# Side-chain replacements in a nanobody against very short patch repair endonuclease

The target, very short patch repair endonuclease from Gammaproteobacteria: MDKESARSRNMKAIKNRDTKPEMQIRRALHAHGFRYRLSPPTIPGKPDLWLPAYHAAIFINGCFWHAHGCSLFRFPINNSEFWVPKLTGNATRDLQTYRTLYIKKIRTLVIWECALKGKHGISDILITTLIATWLKADQSCGFITCDGLTSGDTPDLKGMIGIIHTENQTNYLKS

The starting nanobody: EVQLVESGGGLVQAGGSLRLSCVASGITISNNALAWYRQPPGNERDWVATILEELTFYADSVKGRFTVSRDNAKNTLYLQMNSLEPEDTATYYCWDYLNKIWGQGTLVTVSS

Predicted starting complex, target first:
Amino acid sequence: MDKESARSRNMKAIKNRDTKPEMQIRRALHAHGFRYRLSPPTIPGKPDLWLPAYHAAIFINGCFWHAHGCSLFRFPINNSEFWVPKLTGNATRDLQTYRTLYIKKIRTLVIWECALKGKHGISDILITTLIATWLKADQSCGFITCDGLTSGDTPDLKGMIGIIHTENQTNYLKS
Amino acid sequence: EVQLVESGGGLVQAGGSLRLSCVASGITISNNALAWYRQPPGNERDWVATILEELTFYADSVKGRFTVSRDNAKNTLYLQMNSLEPEDTATYYCWDYLNKIWGQGTLVTVSS
């Protein structure tokens, strides 16, 4: 192994401590024999992972930017006139994307960041088991949080988009 | 043909109330994120309230006085405006986040 390959591997290992949840999911899926492709250009919404054998797109969503009502998300108290429209727009774009994929007969799984990080993050073996369970089922939509897998037949499934989810979110978003 | 049409504006005394309606045609607004904005004379359009499913959000200047709601059977968005102040004078617009469509507006004038 040459010096460049070792340095590249070391930088990859260092980045694993700061690595996006995407790399965690990719390693878990690869280790369990799932074949995936990174975002082919023809898939609407640029999913993080595409699994052709299952006709399935996987989105790994950050909880802040997608307004997930969980422990990793704090709705900004200041400047709500900027943030509420911004985050609502993001959640609406997510729903539009998932509806577009549904019309195209593409299955959609959303994995929320809180399932992978923090106090309530779940293990790699559990996340892989939940993904495999959904992939092998025949439902069109699903999402994974720290509370596990929820599956459904349409993208209107509660929990596919942010804003509506947990008691922590209720203090800032529910009237 | 896709339209959002606001109504219910008018002249009202400070402290009074109005209920605005936004009727959608050519699209279904059920479960869409919808908003009210307002444009005071000579100013930019300001966000007022948003409804997403059953969650509602309000600008600080209207919290406790305005209530956004929706009737999916009538394909209509509402804004109940109570305790109106002269600073609420504006043209009020509804907005559909999903379809990216504005209504044409309804004028509210609050006299002191």
């Amino acid at each position: 192994m040459d010096k460049e390959s070792a340095r590249s591997r070391n930088m990859k290992a260092i980045k694993n401590r700061d690595t996006k949840p995407e790399m965690q999911i990719r390693r878990a899926l690869h280790a369990h024999g799932f074949r995936y492709r990174l975002s082919p250009p023809t898939i609407p919404g640029k999913p993080d992972l595409w699994l052709p054998a299952y006709h399935a797109a996987i989105f790994i969503n950050g909880c802040f930017w997608h307004a997930h009502g969980c422990s990793l998300f704090r709705f900004p108290i200041n400047n709500s006139e900027f943030w509420v429209p911004k985050l609502t727009g993001n959640a609406t774009r997510d729903l539009q994307t998932y509806r577009t994929l549904y019309i195209k007969k593409i299955r959609t799984l959303v994995i929320w960041e809180c399932a992978l990080k923090g106090k309530h993050g779940i293990s790699d073996i559990l996340i892989t088991t939940l993904i495999a369970t959904w992939l092998k089922a025949d439902q069109s939509c699903g999402f994974i949080t720290c509370d596990g897998l929820t599956s459904g037949d349409t993208p209107d499934l509660k929990g596919m988009i942010g804003i509506i989810h947990t008691e922590n979110q209720t203090n800032y978003l529910k009237s | 043909e896709v339209q959002l049409v606001e109504s219910g504006g008018g002249l009202v005394q400070a402290g009074g109330s109005l209920r605005l309606s936004c009727v959608a045609s050519g699209i279904t607004i059920s479960n869409n994120a919808l908003a009210w904005y307002r444009q005071p004379p000579g100013n930019e359009r300001d966000w007022v309230a948003t409804i997403l499913e059953e969650l509602t959000f309000y600008a600080d200047s209207v919290k406790g006085r305005f209530t956004v709601s929706r009737d999916n059977a009538k394909n209509t968005l509402y804004l109940q405006m109570n305790s109106l102040e002269p600073e609420d004078t504006a043209t009020y617009y509804c907005w559909d986040y999903l379809n990216k469509i504005w209504g044409q507006g309804t004028l509210v004038t609050v006299s002191s």

The site combines a helical surface, including target Val84, Pro85, Thr88 and Thr92, with a loop carrying Ile163 and Ile164. The nanobody's framework Trp47 and CDR3 meet the helical part, while CDR2 spans both. Numbering runs sequentially along each chain, without an antibody scheme.

Every structure and every verdict on binding here comes from computation, not measurement. Each variant is compared with the parent sequence, the best design so far.

## Leu98Tyr

What does an aromatic ring do at this CDR3 position? Predicted affinity rises, and the variant becomes the parent sequence. Tyrosine touches target Thr92 and Gln96 just as leucine does, while binder Thr50 loses target Thr88. The ring may cover the helix better, but the contacts alone do not explain the gain.

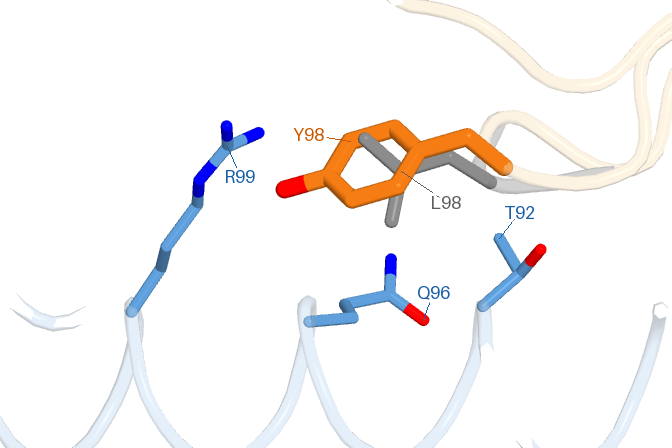
Leu98Tyr beside target Thr92, Gln96 and Arg99, with the old side chain gray, the new one orange and target residues blue. The close-ups each come from a single predicted structure, whose polar contacts are dashed; a bond that most other predictions lack is treated as absent in the text.

## Glu54Asn + Tyr97Ile

How do a CDR2 amide and a CDR3 isoleucine fare? They are predicted to weaken binding. Position 54 has no lasting contact either way. In a different pose, Ile97 keeps target Pro85 and Thr88 but misses Gly89 and Thr92, suggesting that tyrosine's reach matters.

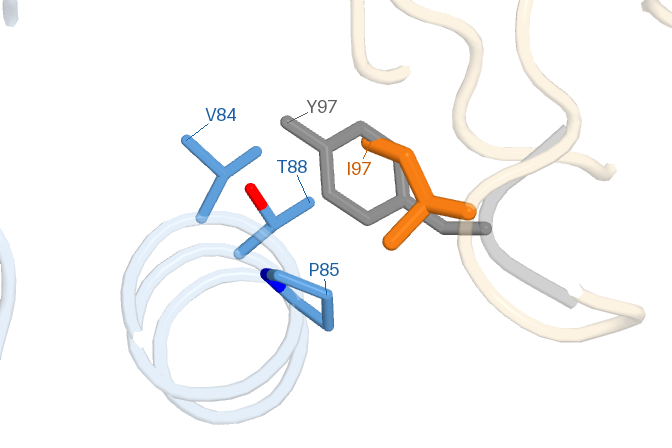
Tyr97Ile with target Val84, Pro85 and Thr88, the old binder overlaid on the new pose.

## Ser30Gly + Asn32Trp

What follows from shrinking one CDR1 residue and enlarging another? The result is a large predicted gain, and both replacements carry forward. Neither original residue holds the target steadily, nor does Gly30. As the pose shifts, Trp32 nestles against target Ala91, Thr92, Leu95, Ile161 and Ile164 and hydrogen-bonds to Thr92. Its broad indole plausibly suits this mostly hydrophobic patch between helix and loop.

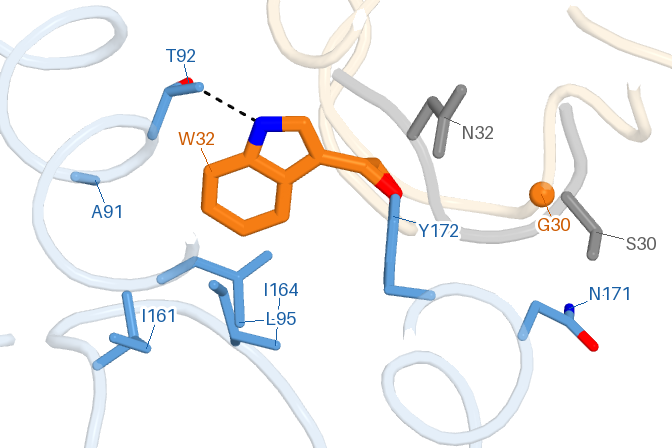
Asn32Trp and Ser30Gly with target Ala91, Thr92, Leu95, Ile161 and Ile164, the old binder overlaid on the new pose.

## Trp32Asn + Leu52Ile

What if asparagine returns alongside a CDR2 isoleucine? Predicted affinity falls. Asn32 keeps none of tryptophan's contacts. Ile52 retains target Ile163 and adds Thr88, apparently too little to compensate.

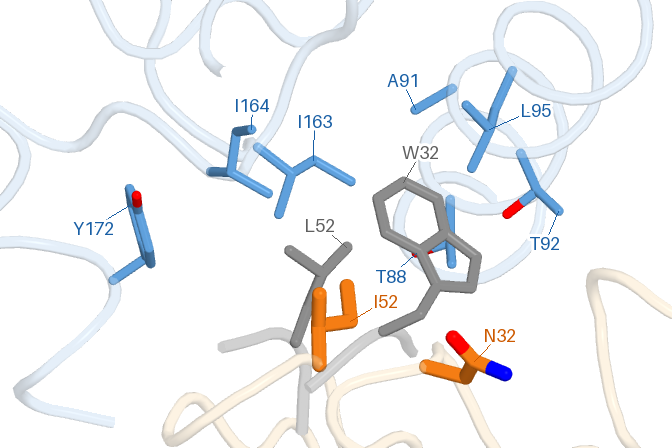
Trp32Asn and Leu52Ile near target Thr88, Thr92, Leu95 and Ile163.

## Asn31Gln + Glu53Gly

Do these CDR1 and CDR2 side chains matter? Predicted affinity stays about level, and the parent sequence stands. Position 31 loses a faint touch on target Asn168, position 53 loses target Ile164, and binder Tyr97 leaves target Gly89. These contacts seem dispensable.

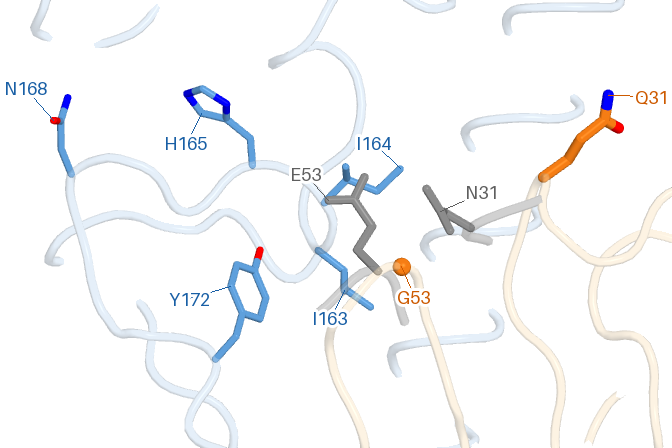
Glu53Gly and Asn31Gln near target Ile164 and Asn168.

## Gly30Gln + Tyr98Asn

How do amides serve at positions 30 and 98? The variant is expected to be a much weaker binder. Position 30 remains disengaged. In the parent sequence, Tyr98 now lies against target Leu95, Gln96 and Arg99, with a hydrogen bond to Arg99 and a backbone one to Gln96. Asn98 keeps only the latter, probably being too short for the rest. The pose shifts, and binder Trp47 and Phe57 lose target Ser80 and Phe75, respectively.

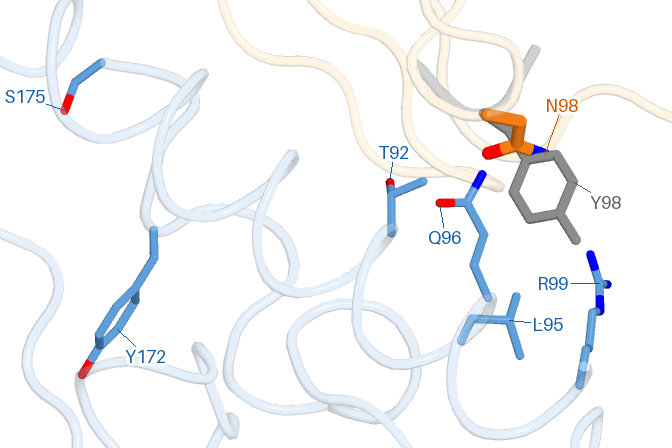
Tyr98Asn beside target Leu95, Gln96 and Arg99.

## Tyr98Arg

Can a long, charged side chain replace the ring? Predicted affinity falls sharply. Arg98 merely grazes target Thr92 and Gln96, perhaps repelled by target Arg99. The shifted pose brings a few contacts elsewhere, but binder Trp32 loses target Ala91, Ile161 and its hydrogen bond to Thr92.

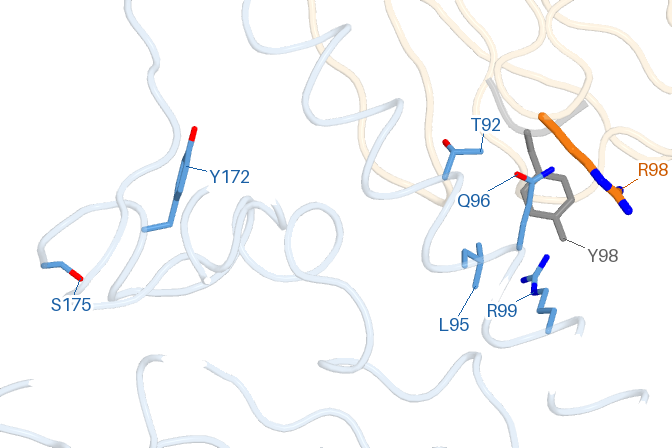
Tyr98Arg beside target Thr92, Gln96 and Arg99.

## Glu53Ile + Phe57Tyr

What comes of removing a charge and adding a hydroxyl in CDR2? This is predicted to strengthen binding, and both replacements join the parent sequence. Position 53 trades target Ile164 for a light touch on Ile163. Tyr57 keeps target Val84, exchanges Phe75 for Ile164 and hydrogen-bonds to Ile164's backbone. In the shifted pose, binder Thr50 gains target Val84, while Trp32 loses target Ile164 and Tyr97 loses target Gly89. The new hydrogen bond is a plausible cause, though neither replacement is tested alone.

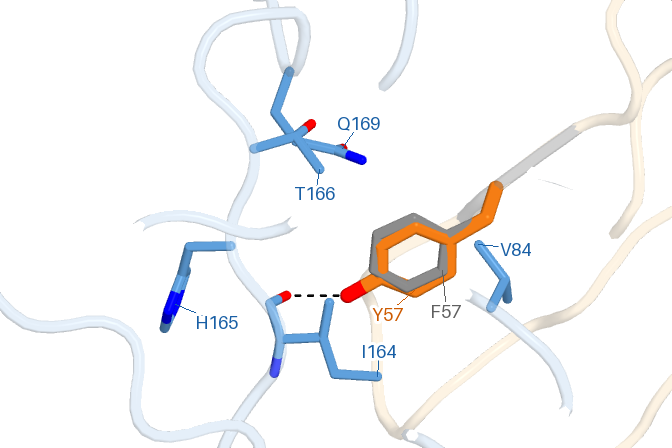
Phe57Tyr with target Val84, Ile164 and Gln169, the old binder overlaid on the new pose.

## Tyr98His

Is a smaller ring enough? It brings a large predicted loss. His98 keeps target Gln96, including the backbone hydrogen bond, but gives up Thr92, Leu95 and Arg99. Binder Tyr97 regains target Gly89, to little apparent effect. With only one replacement made, this points to tyrosine's size and hydroxyl.

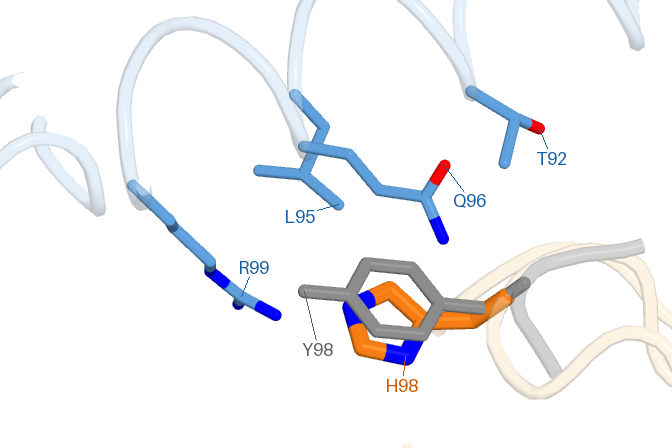
Tyr98His beside target Thr92, Leu95, Gln96 and Arg99.

## Leu52Asp + Tyr57Leu

Does CDR2 accept an acid at 52 and leucine at 57? Predicted affinity drops steeply, and no reliable pose emerges. Leucine lacks the hydroxyl likely used to bond with target Ile164's backbone, while aspartate puts charge where Leu52 brushes that hydrophobic residue. Either could be responsible.

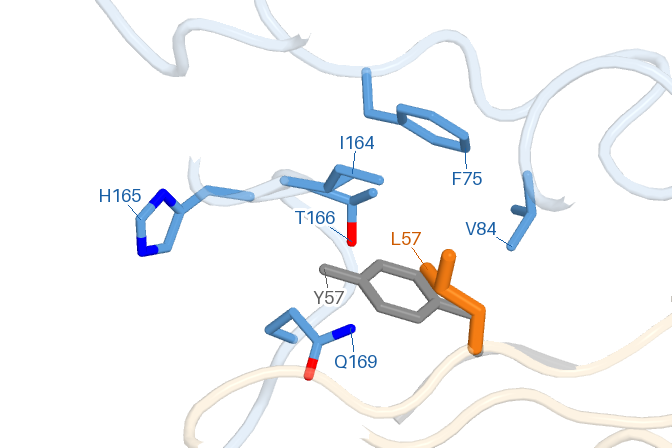
Tyr57Leu near target Val84 and Ile164, the variant overlaid on the earlier pose.

## Tyr97Asn + Tyr98Trp

What happens when one CDR3 residue shrinks and its neighbor grows? A weaker binder is expected. Asn97 keeps target Thr92 but loses Pro85 and Thr88. Trp98 preserves tyrosine's packing but not the hydrogen bond to target Arg99. Binder Ala33 and Thr50 gain helix contacts, while Trp32 loses target Ala91, Leu95 and its bond to Thr92. The large ring may explain why this loss is milder than with histidine.

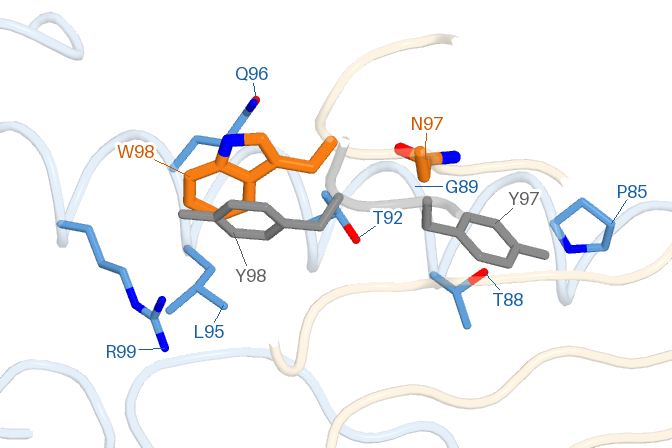
Tyr98Trp and Tyr97Asn along target Pro85, Thr88, Thr92, Gln96 and Arg99.

## Tyr57Arg + Tyr98Ile

Can arginine and isoleucine stand in for two tyrosines? They are predicted to weaken binding greatly. The model cannot place this variant with confidence, so its contacts are unknown. The replacements remove the rings facing target Val84 and Arg99, and their effects cannot be separated.

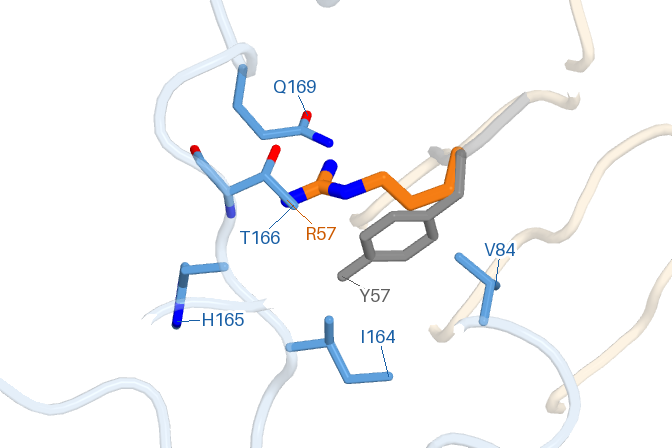
Tyr57Arg near target Val84 and Ile164, the variant overlaid on the earlier pose.

## Leu55Val + Tyr57Gln

How do valine and glutamine fit CDR2? A large predicted loss follows, with no dependable pose. Valine shortens the side chain that meets target His165. Glutamine can hydrogen-bond, but may lack the flat surface that Tyr57 offers target Val84 and Ile164.

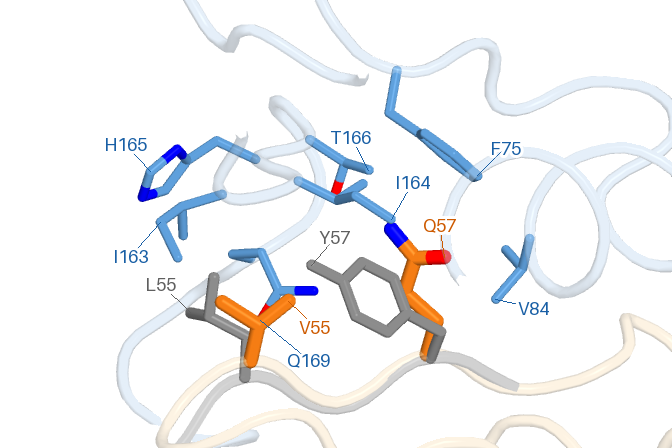
Tyr57Gln and Leu55Val near target Val84, Ile164 and His165, the variant overlaid on the earlier pose.

## Trp32Ile

Does a branched hydrophobic residue suffice in CDR1? Predicted affinity falls a long way. Ile32 makes no stable contact, abandoning target Ala91, Thr92, Leu95 and Ile161. The pose shifts, and binder Tyr57 swaps target Ile164, hydrogen bond included, for Phe75. This single replacement isolates tryptophan's importance and suggests that it also steadies CDR2's placement.

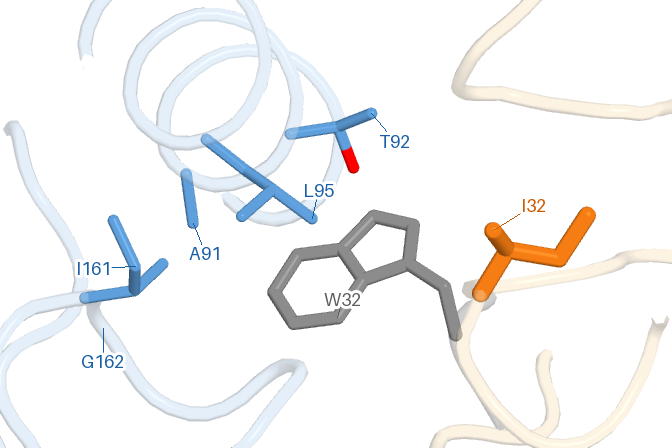
Trp32Ile beside target Ala91, Thr92, Leu95 and Ile161.

## Ala59Asn

What does a polar residue do at the end of CDR2? Predicted affinity is essentially unchanged, so alanine stays. Its contact with target Glu81 becomes marginal with asparagine, suggesting that this edge contributes little.

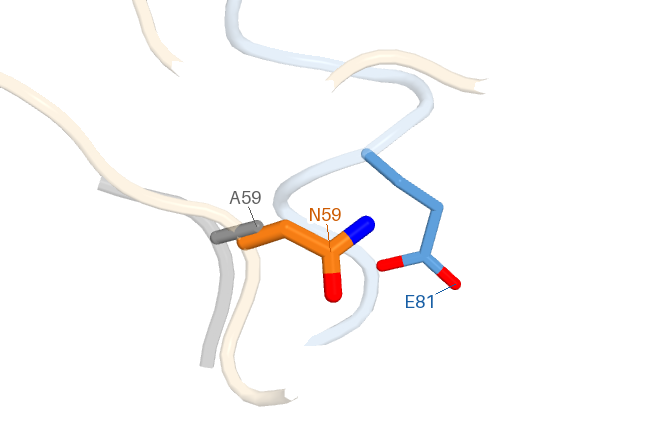
Ala59Asn beside target Glu81.

## Thr50Pro + Tyr98Met

How do proline in CDR2 and methionine in CDR3 fare? The variant is expected to bind far more weakly, and its pose is uncertain. Proline may distort the backbone where Thr50 meets target Val84, and methionine lacks the ring and hydroxyl facing target Arg99. Neither effect is isolated.

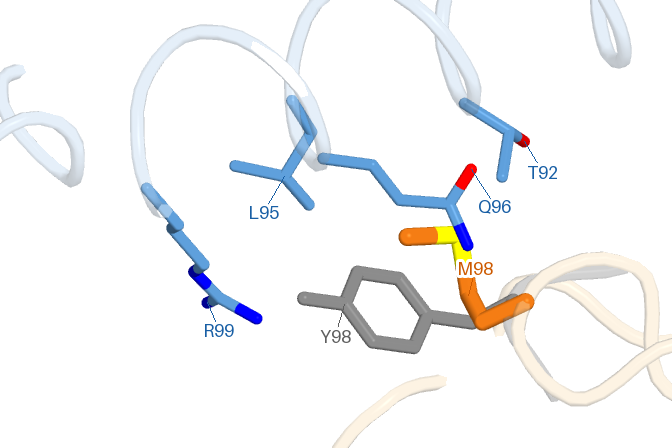
Tyr98Met near target Thr92, Leu95, Gln96 and Arg99, the variant overlaid on the earlier pose.

## What the target favors

The best design carries Ser30Gly + Asn32Trp + Glu53Ile + Phe57Tyr + Leu98Tyr. Its interface is confidently modelled, and its predicted affinity is far above the starting nanobody's.

Its sequence: EVQLVESGGGLVQAGGSLRLSCVASGITIGNWALAWYRQPPGNERDWVATILIELTYYADSVKGRFTVSRDNAKNTLYLQMNSLEPEDTATYYCWDYYNKIWGQGTLVTVSS

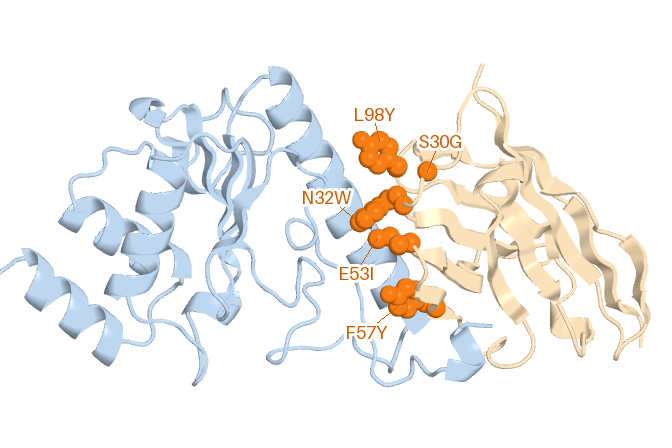
The final complex, with the target pale blue, the binder pale orange and side chains that differ from the start as orange spheres.

The predictions favor large aromatic side chains that can also hydrogen-bond. Binder position 32 wants tryptophan, bridging target Ala91, Thr92 and Leu95 to Ile161. Position 98 wants tyrosine, lying along the helix and bonding to target Arg99. On evidence from paired replacements only, tyrosine also suits position 57, between target Val84 and Ile164, and position 97, over target Pro85, Thr88 and Thr92. Binder Trp47, never varied, covers target Ser80, Glu81, Val84 and Pro85.

Binder positions 31, 53 and 59 appear more tolerant. The predictions argue against smaller or non-aromatic residues at 32, 57, 97 and 98, and against positive charge beside target Arg99.